Scientist: The target is the gamma-butyrobetaine hydroxylase-like N-terminal domain-containing protein from Verrucomicrobiota: MKPTDIQIIGEEMAIKWDNGDESFVRLAKLRKACPCAGCKGEMDVMGNLYKGPDRPYKLSSFRIRTIKYVGGYAIQPTWEDDHSSGLFAFDYLRAVADSPGDE

The starting antibody Fv has heavy (HC) and light (LC) chains, each numbered sequentially: VH: QVQLVQSGAEVKKPGASVKVSCKASGYTFTSYAINWMRQAPGQGLEWMGWILPNNGKTTYADKFQGRVTFTLDTSISTAYMELSRLRSDDTAVYYCARGRLNADDNSDFDIWGQGTLVTVSS VL: DVVMTQSPLSLPVTLGQPASISCRSSQSLPPYIDNNLLHWYLQKPGQSPQLLIYELSNRFSGVPDRFSGSGSGTDFTLKISRVEAEDVGVYYCMQEGIASFTFGQGTKLEIK

Predicted structure:
């Protein structure tokens, strides 16, 4: 399953998928789900976070400056706080958008 | 030293299948995608899709969905493209090219195979 | 569905003269999408394509500085400041989409 369109609408990312589905995910939720090691922190064996992200969030952490398409398989946001190390593969992007999340 | 080497030319009848190989050398196979393109005689390039050697995931261009299959043998750094139910308008040179996979890689399709002519004739 | 349209499709050029090839995307990208995702390839006669310019304006390794790329929005240009005999071939633009890659139809450069 792959996206056919991505829009930034207010504080959300709107995603159209190739099967006709649409997803809406808050940018804050997306940022907190960033898959890079610095954002994920460390987990215990039960999957509970026991060490948080490397740095605190600020308001600019939840705004996207740009998005780069990567190899036709992922997106790479650059956030307004200059964070850009997270690659969101399309399956992971869908899972984040669909999860009940902590937003 | 970085190269992609493809299998030799094929002649097929309509309705048959063809399987083209693309062997990588001189780089870490799982660090790049493999993209497939084709070029009909006198025509331009057409993207067919990609496969990710690191996890086996694939994407196929809509035109080829249901007729094309990409596979891998990572033990010999080789990707395969199989096109089924061949028609005369599938006569083309088929290319593999490596694609970028990481955030810091800015070039794409920087290495191409030499091409494989597939001729579909009745 | 993004369509990349090249012009001209055939470009006869006198040796030593400049050449310019246009590539136009059928869709504009939203302002937050990095639109540097346009590349140029050269296919010399009897050869496979080779990367010439990546991400709008960056010359690939070994590409002479007479080649330059530019553009913005939906309009992109490849320029050759002085055409040499080795520049003969078909030039393709290619845009990376969100989940796909789209080539222009090609521009055949010939020496008159």
């Amino acid at each position: 399953m792959k996206p056919t369109d991505i829009q930034i609408i207010g504080e959300e990312m709107a995603i159209k998928w190739d099967n006709g589905d649409e997803s809406f995910v808050r940018l804050a939720k997306l940022r907190k789900a960033c898959p890079c090691a610095g954002c994920k922190g460390e987990m215990d064996v039960m999957g509970n976070l026991y060490k948080g992200p490397d740095r605190p969030y600020k308001l600019s952490s939840f705004r996207i400056r740009t998005i780069k398409y990567v190899g036709g398989y992922a997106i790479q946001p650059t956030w307004e706080d200059d964070h850009s190390s997270g690659l969101f593969a399309f399956d992971y992007l869908r899972a984040v958008a669909d999860s009940p999340g902590d937003e | 030293q970085v190269q992609l080497v493809q299998s030799g030319a094929e002649v097929k009848k309509p309705g048959a299948s063809v399987k083209v190989s693309c062997k990588a050398s001189g780089y870490t196979f799982t660090s790049y995608a493999i993209n497939w393109m084709r070029q009909a005689p006198g025509q331009g390039l057409e993207w067919m899709g990609w496969i990710l050697p690191n996890n086996g995931k694939t994407t196929y261009a809509d035109k080829f969905q249901g007729r094309v299959t990409f596979t891998l043998d990572t033990s010999i750094s080789t990707a395969y493209m199989e096109l089924s139910r061949l028609r005369s308008d599938d006569t083309a040179v088929y290319y593999c090219a490596r694609g970028r996979l990481n955030a810091d890689d800015n070039s794409d399709f920087d290495i191409w195979g030499q091409g494989t002519l597939v001729t579909v004739s009745s | 569905d993004v369509v990349m349209t090249q012009s001209p499709l055939s470009l006869p050029v006198t040796l030593g003269q400049p050449a310019s090839i246009s590539c136009r995307s059928s869709q504009s990208l939203p302002p937050y999408i990095d639109n540097n995702l346009l590349h140029w390839y050269l296919q010399k006669p009897g050869q496979s394509p080779q990367l010439l310019i990546y991400e709008l304006s960056n010359r690939f390794s070994g590409v002479p500085d007479r080649f330059s790329g530019s553009g913005s929005g939906t309009d992109f240009t490849l320029k050759i400041s002085r055409v040499e005999a080795e520049d003969v071939g078909v030039y393709y633009c290619m845009q990376e989409g969100i989940a796909s890659f789209t080539f222009g139809q090609g521009t055949k450069l010939e020496i008159k």

Colleague: Every structure and binding outcome here comes from computation, not experiment.

Scientist: Is HC alanine 103 to asparagine an upgrade over the starting design?

Colleague: No, it's a large predicted downgrade. In CDR-H3, Ala103 rests against target Leu87, and with asparagine the complex cannot be modelled confidently. The spot may be too tight for a larger, polar side chain.

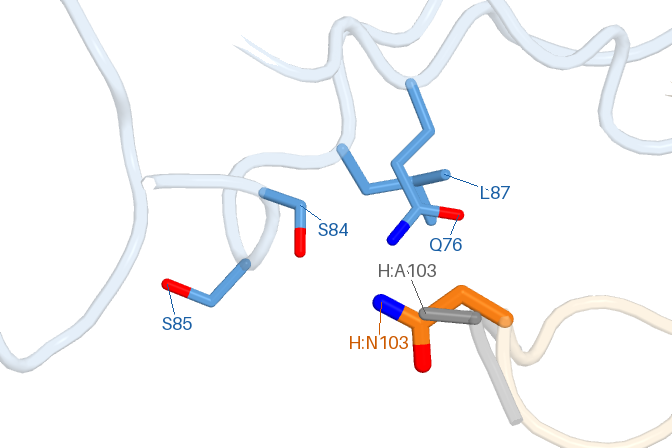
HC alanine 103 (gray) to asparagine (orange), with target Gln76, Ser84, Ser85 and Leu87 in blue. Only one of the repeated predictions is pictured each time, with dashes for its possible hydrogen bonds; the description keeps to bonds found in a majority of the models.

Scientist: How does predicted affinity change with LC glutamate 55 to arginine plus LC isoleucine 98 to leucine?

Colleague: It holds steady, so neither is kept. In CDR-L2, arginine gives up the salt bridge to target Lys68. In CDR-L3, leucine retains target Pro3, Thr4, Ile6 and Tyr69 and adds Asp5 and Phe90. The effects could cancel, or both could be small.

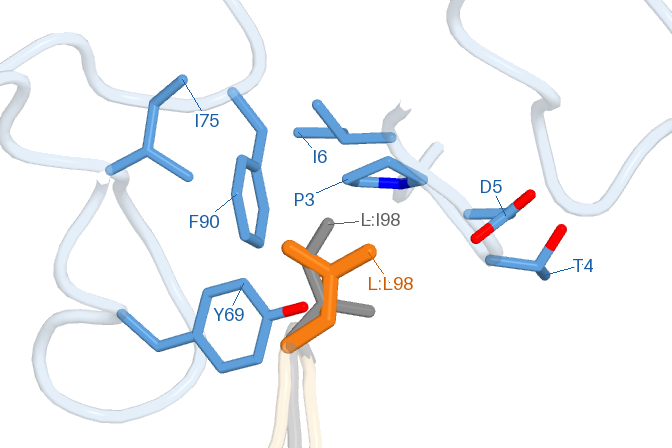
LC isoleucine 98 to leucine, near target Pro3 through Ile6, Tyr69 and Phe90.

Scientist: Is the binder worse after HC leucine 101 to isoleucine with LC glutamate 96 to aspartate?

Colleague: No, it's predicted to bind about the same, and the start remains the current lead. HC Ile101 in CDR-H3 still touches target Tyr73 but lacks leucine's backbone hydrogen bond to it. LC position 96 in CDR-L3 only grazes the target around Tyr69 and Gly71 either way.

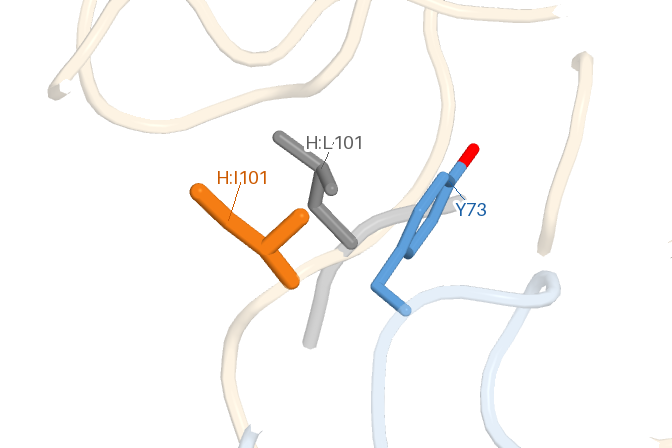
HC leucine 101 to isoleucine, beside target Tyr73.

Scientist: Does binding survive HC asparagine 102 to proline intact?

Colleague: No, predicted binding weakens sharply. This CDR-H3 asparagine only brushes target Leu87, so its contacts don't explain the loss. The candidate has no reliable bound model, perhaps because proline's ring restricts the loop's backbone.

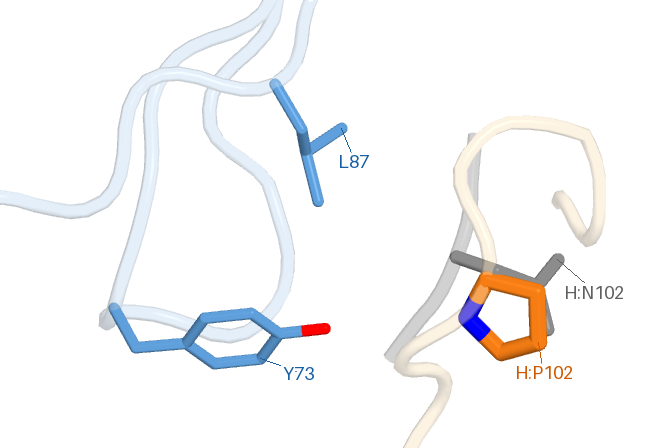
HC asparagine 102 to proline, with target Tyr73 and Leu87.

Scientist: Is LC aspartate 34 to tyrosine an upgrade over the current lead?

Colleague: No, it's a predicted sideways move, and isn't kept. Both versions of this CDR-L1 residue lie against target Lys68 and hydrogen-bond to target Ile67, backbone to backbone. Such a bond needs no particular side chain, which may explain the tolerance.

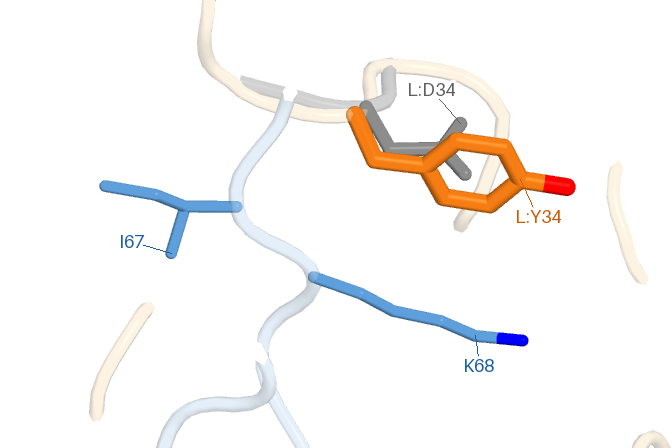
LC aspartate 34 to tyrosine, with target Ile67 and Lys68.

Scientist: Describe the change in predicted affinity from HC arginine 100 to tryptophan.

Colleague: It falls. This CDR-H3 arginine sits near target Lys68, another positive charge. Tryptophan removes that pairing but only skims target Tyr73. Despite gains elsewhere, hydrogen bonds from HC Trp50 to target Gly71 and HC Asn106 to target Lys68 disappear, suggesting the bulky ring unsettles the interface.

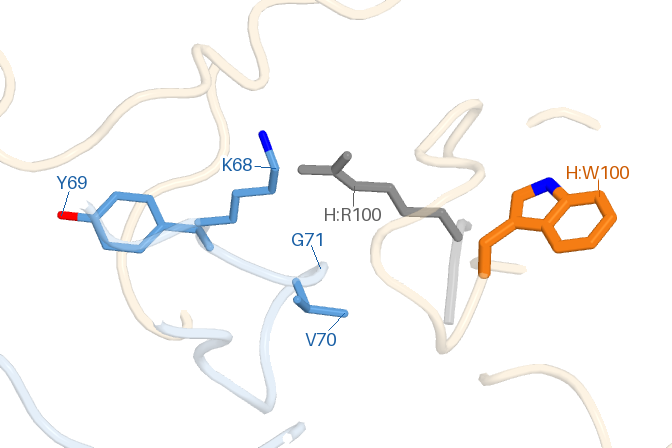
HC arginine 100 to tryptophan, with target Lys68 through Gly71.

Scientist: Is the binder worse after HC arginine 100 to glutamate?

Colleague: Yes, it's predicted to bind worse. A negative charge might seem a better neighbour for target Lys68, but no dependable bound structure emerges, so contacts can't tell us why.

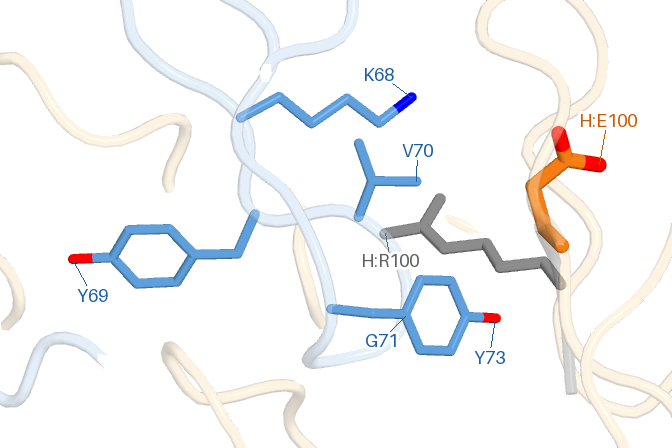
HC arginine 100 to glutamate, with target Lys68 through Gly71 and Tyr73.

Scientist: Does binding stay intact with HC asparagine 106 to tryptophan and LC tyrosine 32 to serine?

Colleague: No, it's expected to weaken. HC Asn106 in CDR-H3 hydrogen-bonds to target Lys68, while LC Tyr32 in CDR-L1 bonds to target Gln7 and the backbones of Ile8 and Ile67. The candidate's placement is uncertain, and neither replacement can be blamed alone.

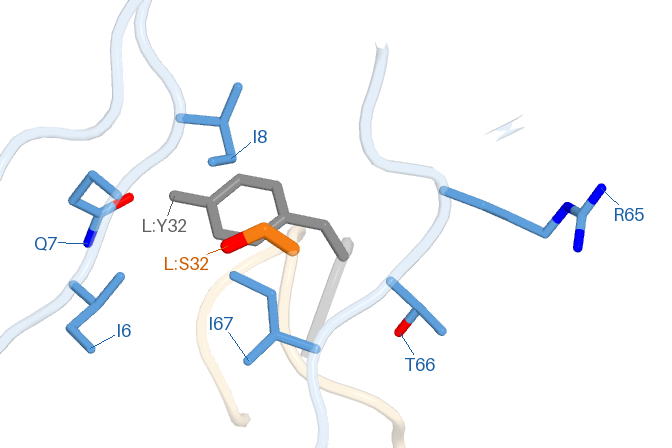
LC tyrosine 32 to serine, with target Ile6 through Ile8 and Arg65 through Ile67.

Scientist: Is HC tryptophan 50 to phenylalanine with LC leucine 37 to glutamine an upgrade?

Colleague: Yes, it's a predicted upgrade, and both enter the current lead. HC Phe50 in CDR-H2 stays against target Gly72 and Tyr73, though it loses tryptophan's hydrogen bonds to the Gly71 and Gly72 backbone. LC Gln37 in CDR-L1 keeps leucine's contacts with target Lys68 and Tyr69 and adds a hydrogen bond to the Tyr69 backbone. That amide plausibly helps, but the two effects aren't separated.

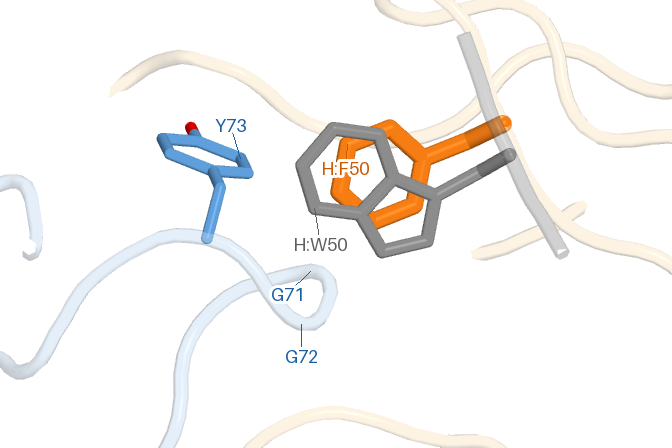
HC tryptophan 50 to phenylalanine, with target Gly71, Gly72 and Tyr73.

Scientist: What happens to predicted affinity with LC tyrosine 32 to histidine?

Colleague: It holds steady, and tyrosine stays. In the current lead, Tyr32 hydrogen-bonds to the backbone of target Ile6 and touches Gln7. Histidine loses those but preserves the contact with target Ile8 and the backbone bond to Ile67, so a smaller ring seems sufficient.

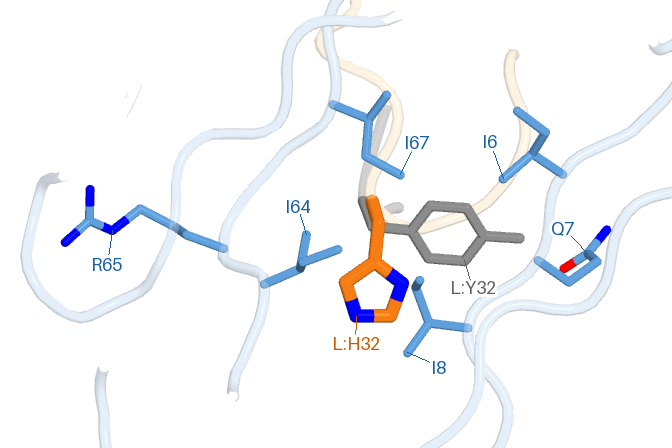
LC tyrosine 32 to histidine, near target Ile6, Gln7, Ile8 and Ile67.

Scientist: Does LC glycine 97 to leucine make a worse binder?

Colleague: No, modelled binding is about the same, so glycine stays. This CDR-L3 position hardly reaches target Tyr69, and leucine adds only a glancing touch on target Gly72. The extra hydrophobic bulk apparently finds little to cover.

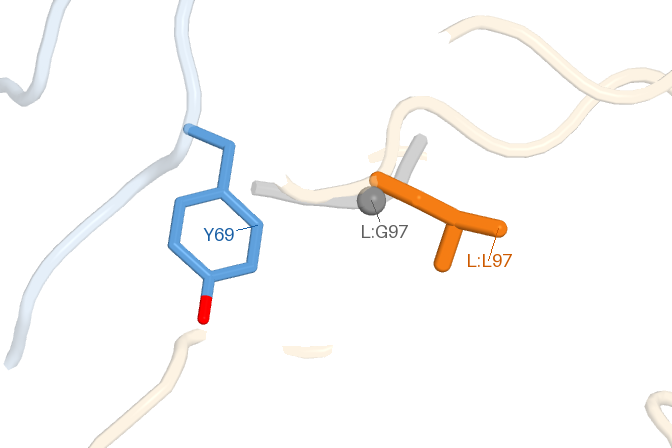
LC glycine 97 to leucine, beside target Tyr69.

Scientist: Does binding survive HC arginine 100 to glutamate, this time in the current lead?

Colleague: No, predicted binding weakens. Arginine, though still near target Lys68, now hydrogen-bonds to the Tyr69 backbone and lies against Val70. Glutamate merely grazes target Gly71, and HC Ala103 loses target Gln76, Ser85 and Leu87. Arginine's reach and bonding seem to outweigh any repulsion.

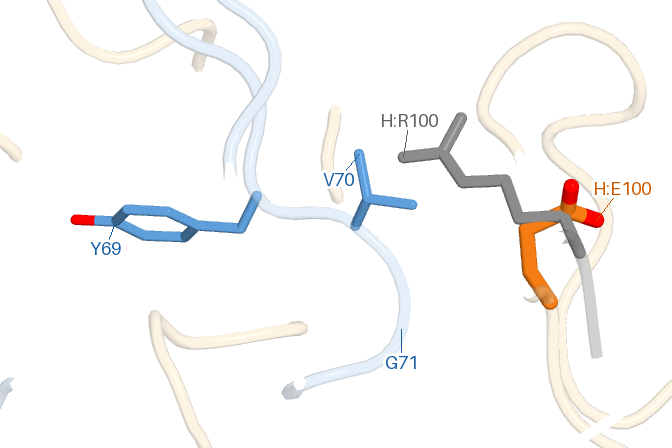
HC arginine 100 to glutamate, with target Tyr69, Val70 and Gly71.

Scientist: Is LC phenylalanine 101 to glutamine an upgrade?

Colleague: Yes, it's a computed upgrade, and it's carried forward. In CDR-L3, phenylalanine simply rests on target Gly71, while glutamine also hydrogen-bonds to its backbone. Glycine leaves its backbone accessible, which probably suits an amide partner. Meanwhile, target Tyr73 gains contact with HC Ala33 and loses its bond to the HC Leu101 backbone.

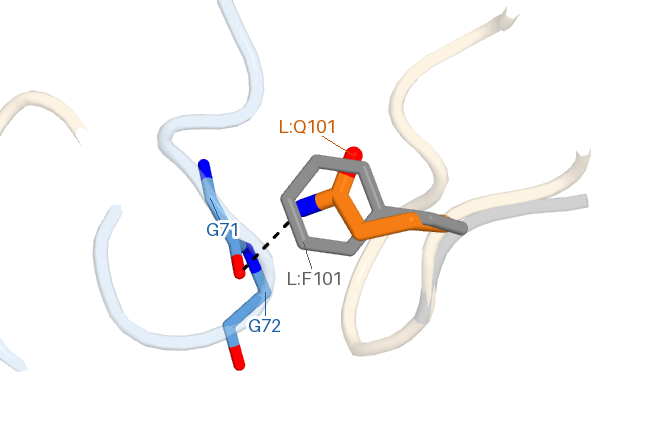
LC phenylalanine 101 to glutamine, with target Gly71 and Gly72.

Scientist: How does predicted affinity respond to LC leucine 29 to arginine?

Colleague: It rises, and arginine joins the current lead. Leucine at this CDR-L1 position has no consistent target contact, whereas the longer arginine reaches target Tyr69. Other shifts may contribute: LC Tyr32 trades target Ile6 and Gln7 for Ile64, and HC Arg100 no longer sits close to the charge of target Lys68.

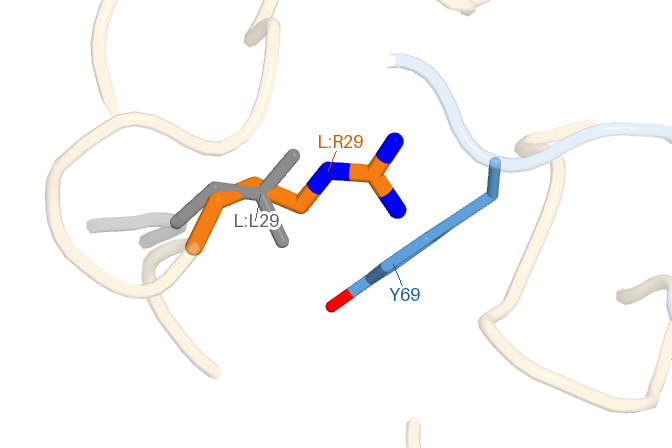
LC leucine 29 to arginine, beside target Tyr69.

Scientist: Is the binder worse after LC glutamate 55 to tryptophan?

Colleague: No, it's expected to bind about the same, and glutamate stays. The salt bridge to target Lys68 gives way to a ring lying against that lysine. Together with the earlier candidate carrying arginine here, this suggests the bridge is dispensable.

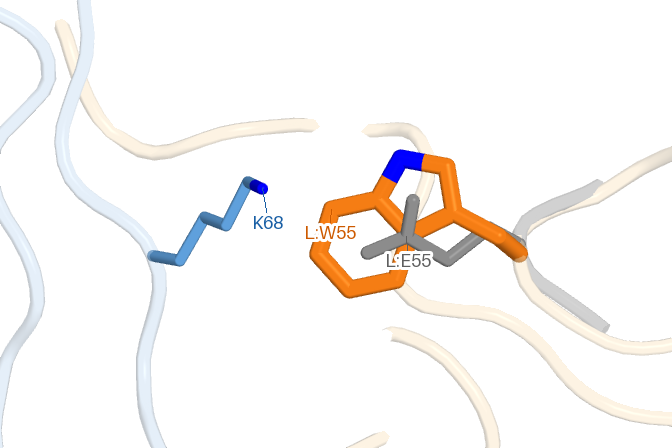
LC glutamate 55 to tryptophan, beside target Lys68.

Scientist: Does binding survive LC isoleucine 98 to leucine on its own?

Colleague: Yes, it's predicted to be intact but no better, so isoleucine stays. Both cover target Pro3 through Ile6 and Tyr69. Leucine also reaches target Phe90, with no evident benefit.

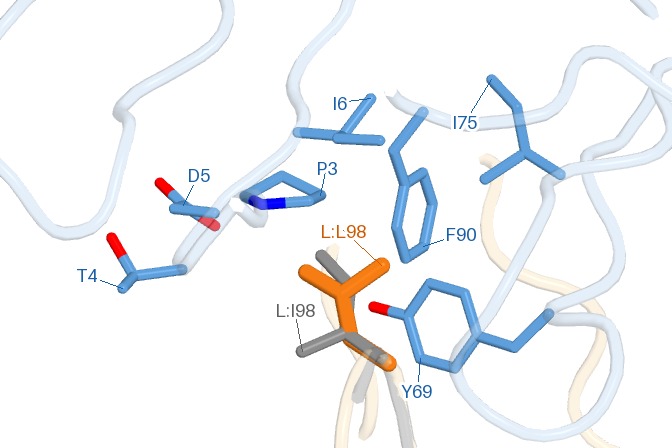
LC isoleucine 98 to leucine, with target Pro3 through Ile6, Tyr69 and Phe90.

Scientist: Is LC aspartate 34 to glycine an upgrade?

Colleague: No, it's a predicted downgrade. The backbone bond to target Ile67 persists, but contact with target Lys68 goes. Since tyrosine is tolerated here, the likely need is a side chain to meet that lysine or steady the loop, more than a negative charge.

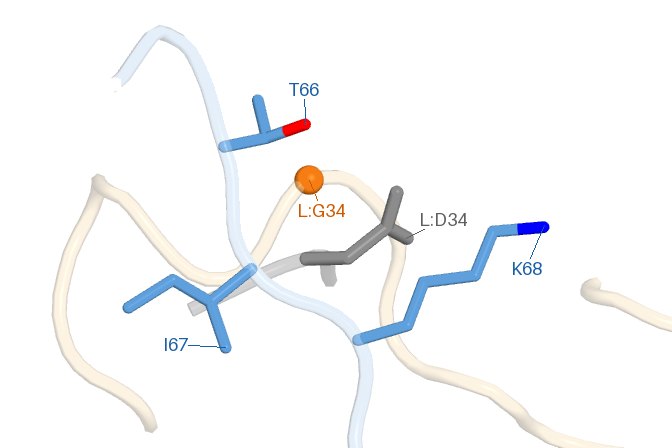
LC aspartate 34 to glycine, with target Thr66, Ile67 and Lys68.

Scientist: Describe the change in predicted affinity from HC arginine 100 to tyrosine.

Colleague: It falls. Tyrosine preserves the contact with target Val70 and the backbone bond to target Tyr73, but loses hydrogen bonds to target Gln76 and the Tyr69 backbone. Like tryptophan and glutamate, it apparently can't stand in for a flexible side chain with several hydrogen-bond donors.

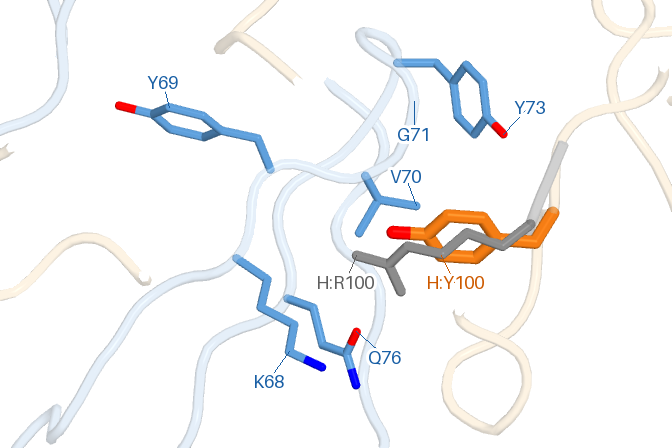
HC arginine 100 to tyrosine, with target Lys68 through Gly71, Tyr73 and Gln76.

Scientist: Which design is best overall?

Colleague: The one combining HC tryptophan 50 to phenylalanine with LC leucine 29 to arginine, leucine 37 to glutamine and phenylalanine 101 to glutamine. It's predicted to bind far better than the start, with a confidently modelled interface.

Its sequence is: VH: QVQLVQSGAEVKKPGASVKVSCKASGYTFTSYAINWMRQAPGQGLEWMGFILPNNGKTTYADKFQGRVTFTLDTSISTAYMELSRLRSDDTAVYYCARGRLNADDNSDFDIWGQGTLVTVSS VL: DVVMTQSPLSLPVTLGQPASISCRSSQSRPPYIDNNQLHWYLQKPGQSPQLLIYELSNRFSGVPDRFSGSGSGTDFTLKISRVEAEDVGVYYCMQEGIASQTFGQGTKLEIK

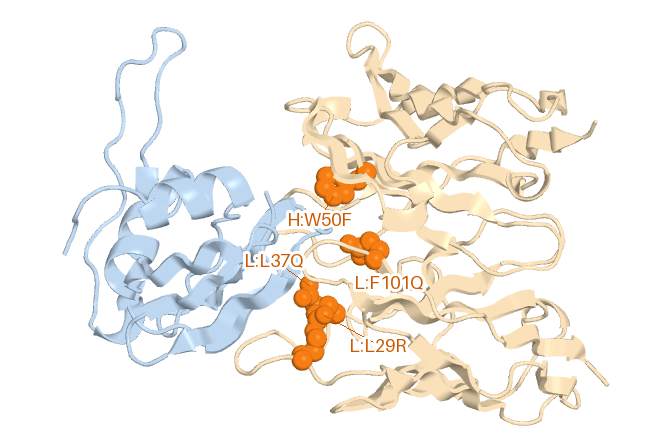
The whole final complex, with the target pale blue, the binder pale orange and side chains that differ from the start as orange spheres.

Scientist: What does this target want from a binder?

Colleague: The predictions favor close coverage of target Ile67 through Tyr73, with hydrogen bonds to its backbone. Glutamine supplies these at LC 101 and LC 37, although the latter is only seen together with HC Phe50. They also favor arginine at HC 100, linking target Tyr69 and Gln76, and at LC 29, reaching Tyr69.

Around that core, the models support an aromatic ring at HC 50 and LC 32, a branched hydrophobic residue at LC 98, and more than glycine at LC 34. They argue against asparagine at HC 103, proline at HC 102, and aromatic or acidic replacements at HC 100, even when a nearby like charge makes that arginine look misplaced.